# Designing a minibinder against a dTTP/UTP pyrophosphatase

The binder covers an exposed strand, nearby loops and one side of a helix on a dTTP/UTP pyrophosphatase from Gammaproteobacteria. All structures here are predictions, and every outcome comes from comparing modelled interfaces, not from measurement.

Target sequence: MDQLITLASRSPRRKELLELIGIKYHSIMVVVDETPDPNEGAEMYVLRMALEKARRGYAVAEGGAPALGADTAVVLDDQILGKPKDKTHARDMLLSLSGHTHRVVTGVALADDREATRLSVSHVTLRTITEEEVERYWASGEPADKAGAYAIQGLGGVFVEHLEGSYTGVMGLPLYETTLLFDEFALPWREGWSG

Starting design, a 78-residue minibinder: PPSGIPIDVKTDPEGWLDLRFRGKQFAIQMKASMTDDDFIEILEDLIGEDPFFEEIKEVALRGFRRWKREYRRRKAQQ

Predicted starting complex, target first:
Amino acid sequence: MDQLITLASRSPRRKELLELIGIKYHSIMVVVDETPDPNEGAEMYVLRMALEKARRGYAVAEGGAPALGADTAVVLDDQILGKPKDKTHARDMLLSLSGHTHRVVTGVALADDREATRLSVSHVTLRTITEEEVERYWASGEPADKAGAYAIQGLGGVFVEHLEGSYTGVMGLPLYETTLLFDEFALPWREGWSG
Amino acid sequence: PPSGIPIDVKTDPEGWLDLRFRGKQFAIQMKASMTDDDFIEILEDLIGEDPFFEEIKEVALRGFRRWKREYRRRKAQQ
Repeated sequence: MDQLITLASRSPRRKELLELIGIKYHSIMVVVDETPDPNEGAEMYVLRMALEKARRGYAVAEGGAPALGADTAVVLDDQILGKPKDKTHARDMLLSLSGHTHRVVTGVALADDREATRLSVSHVTLRTITEEEVERYWASGEPADKAGAYAIQGLGGVFVEHLEGSYTGVMGLPLYETTLLFDEFALPWREGWSG
Repeated sequence: PPSGIPIDVKTDPEGWLDLRFRGKQFAIQMKASMTDDDFIEILEDLIGEDPFFEEIKEVALRGFRRWKREYRRRKAQQ
């Protein structure tokens, strides 16, 4: 078997991040019930979602590789901001984040007959974003499928005044925490670096 | 002429639907509270642009309906 892990995600960014560090993977698209549990905070929510995705990815995958799941939430004033439904919703999200510090929390989980999770919490400060910038940014197409209506890796990076935490965690797969999980499972993830 | 693509659908008592076709694999968590339209919307988001969507939808929807009937029967026996 050539794959180190099964990736239980459809996220292009998570695929790109694994490829960046030389991880061989097979992806399975897993759709979970995203309903929060009663009294569940954002940290517990993303950890539970990541673990459910990892467990299911392992259960359906062939070949016996562990499964990696992840989930990311953008949190402002203890409210999780999802993906925008339309242009108006994206505008409201961006204006609410404008000039403020919010948290980006990402849970990662690795599962086979074992299971483990790690959490990445980052604080992101956006500068004031003008109405014109919101309009042009939406027109770019970039915010449409992003939690909180922005992407730090792309055009939305020009709005980020300050980041305290993990850049890759904000992107959706915290590489440091992910490799801690790989080490915990004794996976030979550095073998892709040879040469 | 009829479709030629193989579509494999499996469900389990915990509410998972496993869907495989043309080398693609999906695992979808179902709920007994979902309507047919709720389930179809999930499929549209995932594979609505697939040229075989209507055939895949038909097979997957039968699996969802069967699971829902079995779920309700098990619940009635408790």

Each round is compared with the working design, the best so far. Residues belong to the binder unless marked as the target's.

## Strand pairing and the first helix

Q: What does D18Q/Q29K/D45F do in round 1?

A: The set is computed to be neutral and is not kept. In strand 2, Gln18 touches target Val60 as Asp18 does. In strand 3, Lys29 keeps its backbone hydrogen bond to target Val31 but loses target Asp33, and Gln25 loses its bond to the backbone of target Val60. In helix 1, Phe45 rests against target Arg10, which Asp45 only grazes. Gains and losses may cancel.

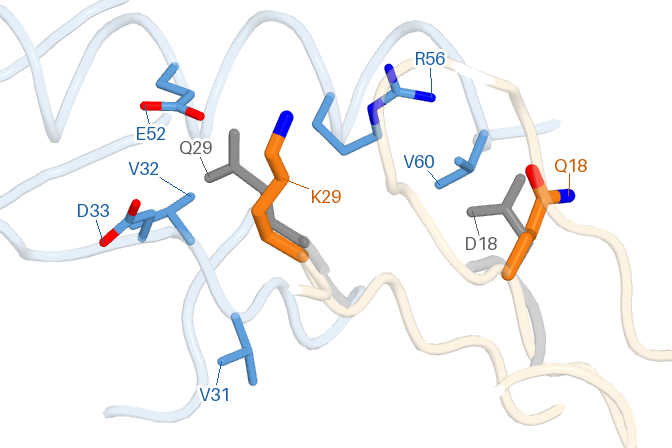
Q29K and D18Q near target Val31, Asp33 and Val60, with old side chains gray, new ones orange and target residues blue. Only one of the repeated predictions is pictured each time, with dashes for its possible hydrogen bonds; a bond that most other predictions lack is treated as absent in the text.

Q: How does D12S/I28L/D45H fare in round 2?

A: It is computed to be unfavorable. The binder cannot be placed reliably, so its new contacts are unknown. Serine cannot replace the salt bridge from Asp12, in strand 1, to target Arg56, but no single substitution can be blamed.

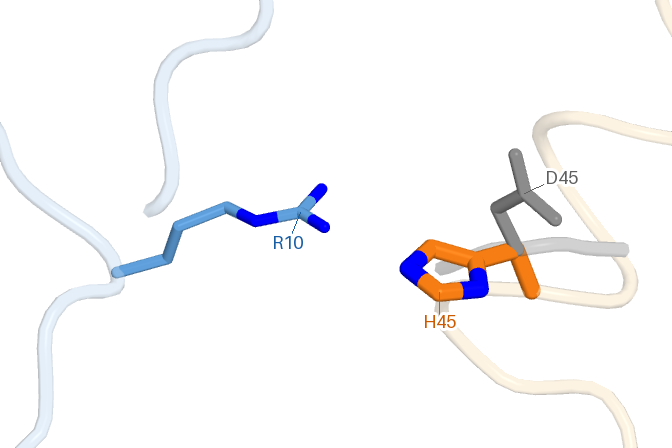
D45H beside target Arg10.

Q: Round 3 tries I28A/I42Y/L46T around target Val31. What follows?

A: The computed effect is unfavorable. All three original side chains touch that valine. Tyr42 still does, but Ala28 hardly reaches it and Thr46 retains only target Arg10. Shrinking two hydrophobic side chains probably leaves the valine less well covered, though their effects are not separated from the tyrosine's.

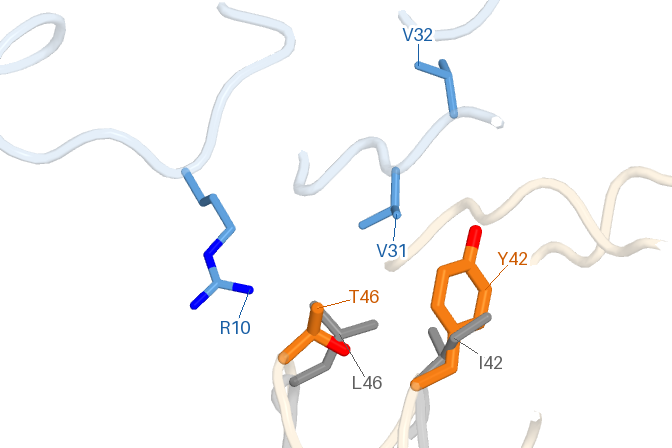
L46T and I42Y near target Arg10, Val31 and Val32.

## Strand 3 and its surroundings

Q: What comes of K24V, in strand 3, in round 4?

A: It is computed to make no real difference. Neither side chain has a lasting target contact, and Trp16 slips off target Val32 without apparent cost.

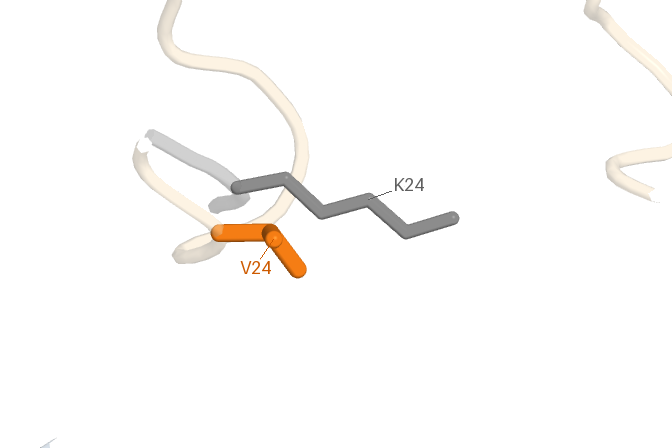
K24V, with no target residue close enough to draw.

Q: And A27I, further along that strand, in round 5?

A: This substitution is computed to be unfavorable. Ile27 preserves the backbone hydrogen bonds to target Met29 and Val31, and reaches beyond target Val30 to Arg56 and Val60. However, Trp16 loses target Val30, and Gln25 loses both its packing and its hydrogen bond with target Val60. The branched side chain seems to crowd out its neighbors.

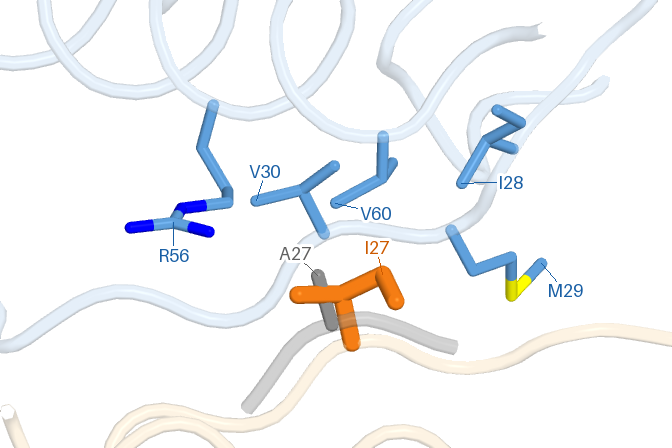
A27I among target Val30, Arg56 and Val60.

Q: Round 6 makes D36E in helix 1. What is the result?

A: The computed effect is neutral. Both acids lack a consistent target contact, although Gln29 stops resting against target Asp33.

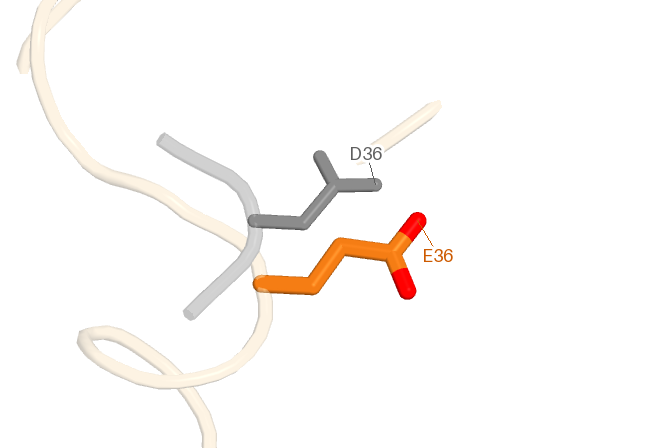
D36E, with no target residue in drawing range.

Q: How does D8T/F26V/V59A compare in round 7?

A: It is computed to be strongly favorable and becomes the working design. Positions 8 (strand 1) and 59 (helix 2) have no regular target contact, while Val26 touches target Met29 as Phe26 does. Elsewhere, Trp16 gains target Val31 and Asp45 gains a backbone hydrogen bond to target Arg10. Ala27 loses target Val30, and Gln29 loses a hydrogen bond to target Asp33.

Valine suits strands, as does threonine, so the sheet may settle better against the target. The contacts do not fully explain the gain, and no one substitution can claim it.

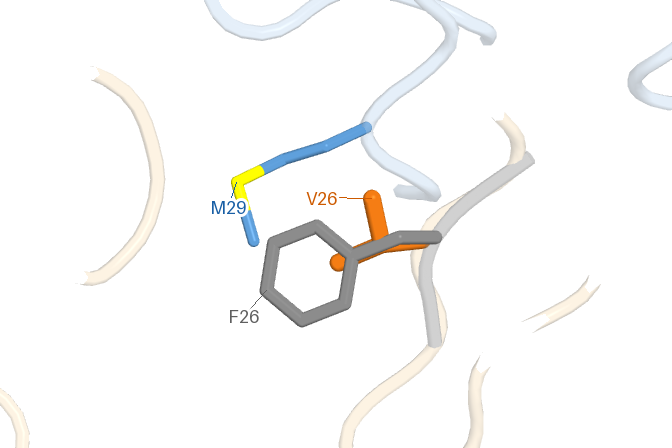
F26V next to target Met29.

Q: What does P6K, in an early loop, do in round 8?

A: Little changes in the computed outcome. Neither residue engages the target steadily, and Lys31's lost packing against target Asp33 appears harmless.

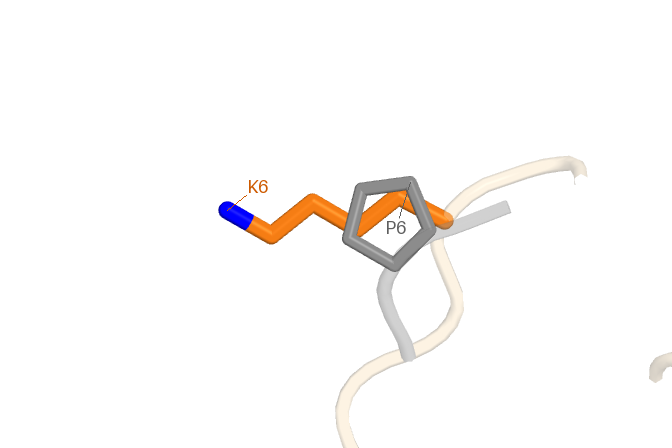
P6K, with no target residue near enough to show.

Q: Round 9 combines Q25L/A27I/L46M. How does it do?

A: The combination is computed to be strongly unfavorable. Leu25 keeps its hydrophobic contacts and strand pairing, but has no amide to bond with the backbone of target Val60. Ile27 again spreads across target Val30, Arg56 and Val60, while Trp16 loses target Val30 and Val31, and Asp18 loses target Val60. Met46 has the same partners as Leu46. Round 5 makes Ile27 a likely contributor, but the other two may share the cost.

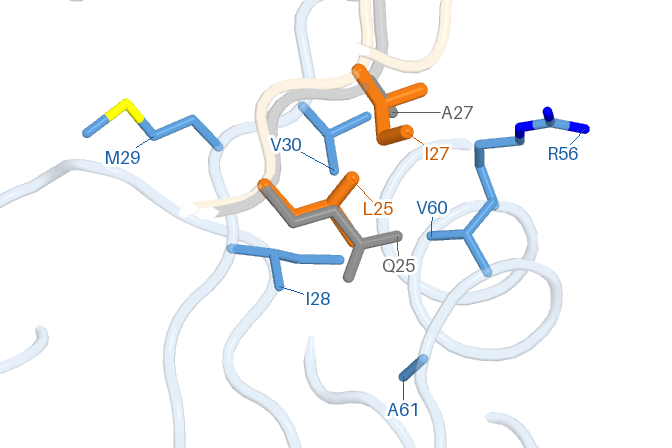
A27I and Q25L near target Ile28, Val30, Arg56 and Val60.

## The loops and second helix

Q: What is the effect of the loop substitution E14A in round 10?

A: It is computed to be neutral. Position 14 has no persistent target contact with or without its charge.

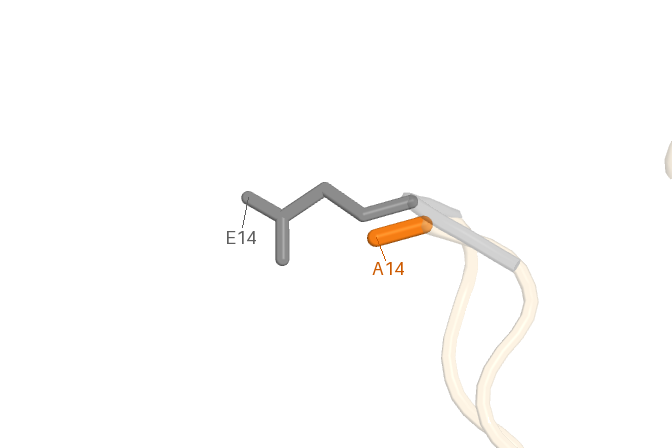
E14A, with no target residue close enough to draw.

Q: What happens with V26Y/K31N/K57E in round 11?

A: The computed result is strongly unfavorable. Tyr26 still touches target Met29, and position 57, in helix 2, remains out of contact. In the loop after strand 3, uncharged Asn31 gives up Lys31's salt bridge to target Asp33. The working design's bridge from Asp45 to target Arg10 also goes, and Trp16 and Ile42 lose target Val31. Losing two charge pairs is a plausible cause, though the substitutions are not tested separately.

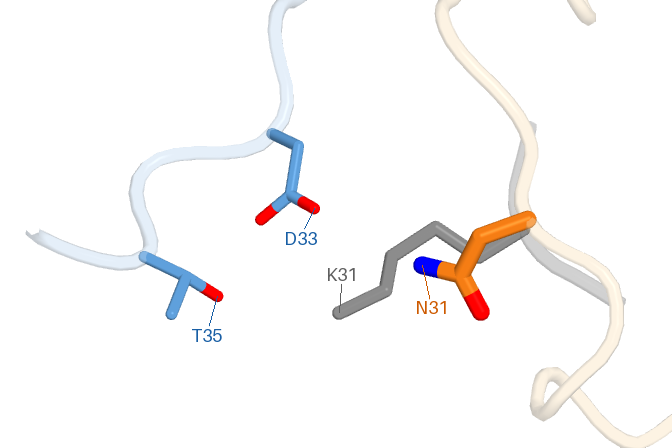
K31N near target Asp33 and Thr35.

Q: Round 12 makes K75A, late in helix 2. What follows?

A: The design is computed to do about as well as before. Neither lysine nor alanine holds a target contact here.

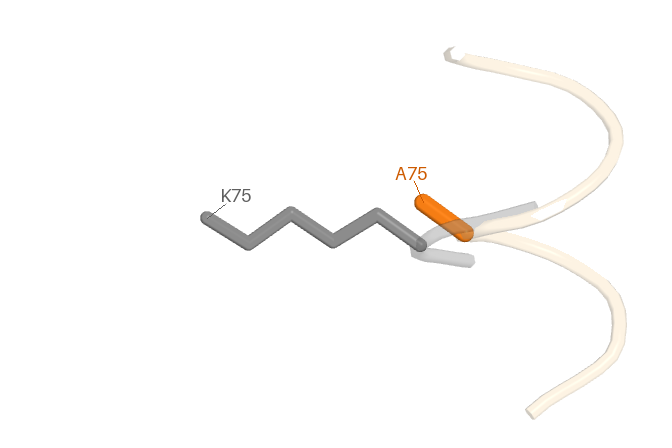
K75A, with no target residue in drawing range.

Q: And F52H, between the helices, in round 13?

A: This too is computed to be neutral. The more polar ring, like the original, finds no stable partner on the target.

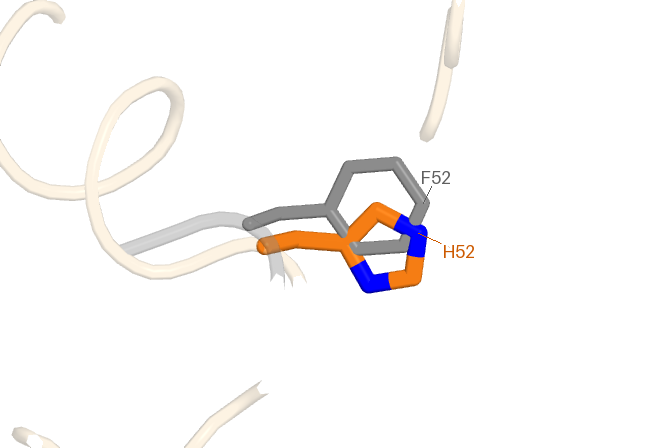
F52H, with no target residue near enough to show.

## The binder's sheet

Q: How does W16Y, in strand 2, fare in round 14?

A: It is computed to be neutral, so tryptophan stays. Trp16 spans target Val30, Val31, Val32 and Arg56, whereas the smaller Tyr16 keeps only the arginine. Ala27 newly touches target Val60, which may compensate, but the contacts do not clearly explain this tolerance.

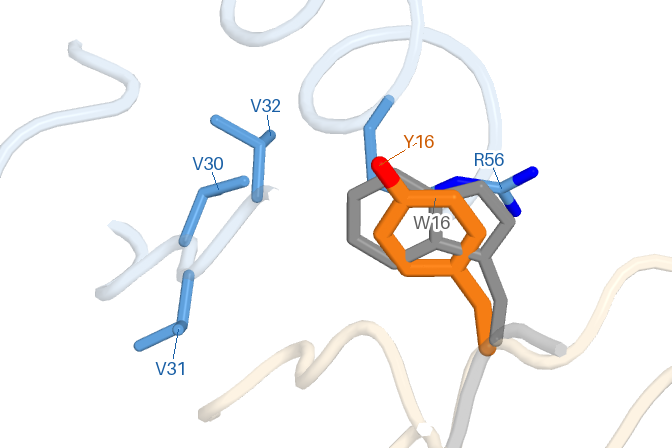
W16Y near target Val30, Val31, Val32 and Arg56.

Q: What does I28L, in strand 3, do alone in round 15?

A: It is computed to be favorable and joins the working design. Both isomers touch target Val31. With leucine, Ile47 gains target Met29, while Ile42 loses target Val31 and Lys31 loses its packing, though not its salt bridge, with target Asp33. Leucine's different branching may seat helix 1 better. This suggests that I28L is not the culprit in round 2, although the background differs.

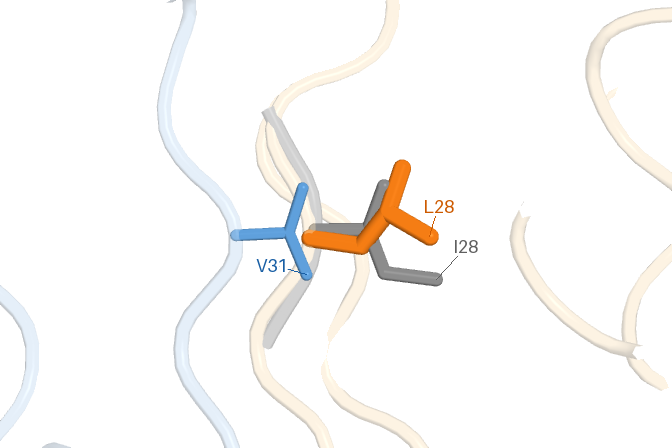
I28L beside target Val31.

Q: Round 16 tries Q25E in the same strand. What is the outcome?

A: The substitution is computed to be unfavorable. Glu25 still touches target Ile28 and pairs with target Met29, but trades the hydrogen bond to the backbone of target Val60 for one to target His26. Unlike an amide, a carboxylate cannot donate to a backbone carbonyl. That may explain the cost, though round 1 loses this bond without a net penalty. Trp16 also loses target Val31, and a new salt bridge from Asp18 to target Arg56 does not make up the difference.

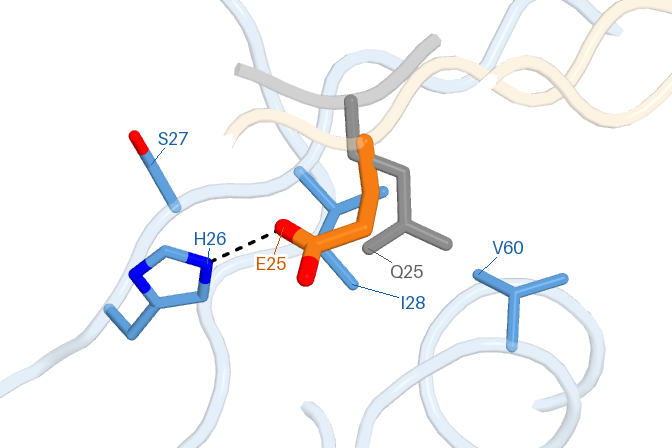
Q25E near target His26, Ile28 and Val60.

## What the target asks of a binder

The best design overall comes from round 15 and carries D8T/F26V/I28L/V59A. It is computed to be much more favorable than the start, with a confidently predicted interface.

Final design: PPSGIPITVKTDPEGWLDLRFRGKQVALQMKASMTDDDFIEILEDLIGEDPFFEEIKEAALRGFRRWKREYRRRKAQQ

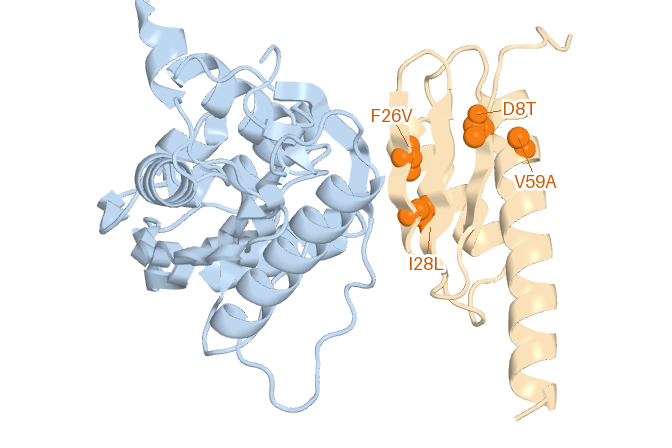
The final complex, with the target pale blue, the binder pale orange and side chains that differ from the start as orange spheres.

The predictions favor a strand whose positions 25, 27 and 29 pair backbone to backbone with target Met29 and Val31. They prefer glutamine at 25, able to bond with target Val60's backbone, and a small alanine at 27. Hydrophobic side chains cover the target's strand: Val26 and Ile47 at its Met29, and Leu28 and Leu46 at its Val31. Trp16 lies over its valines and Arg56, although tyrosine is tolerated.

Charge pairs ring this core: Asp12 with target Arg56, Arg20 with target Glu62, Lys31 with target Asp33, and Asp45 with target Arg10. Their individual worth is untested.

The predictions argue against isoleucine at 27 and glutamate at 25. With less certainty, they also disfavor shrinking positions 28 and 46 or removing the charges at 12 and 31. Single substitutions away from the interface bring no computed benefit.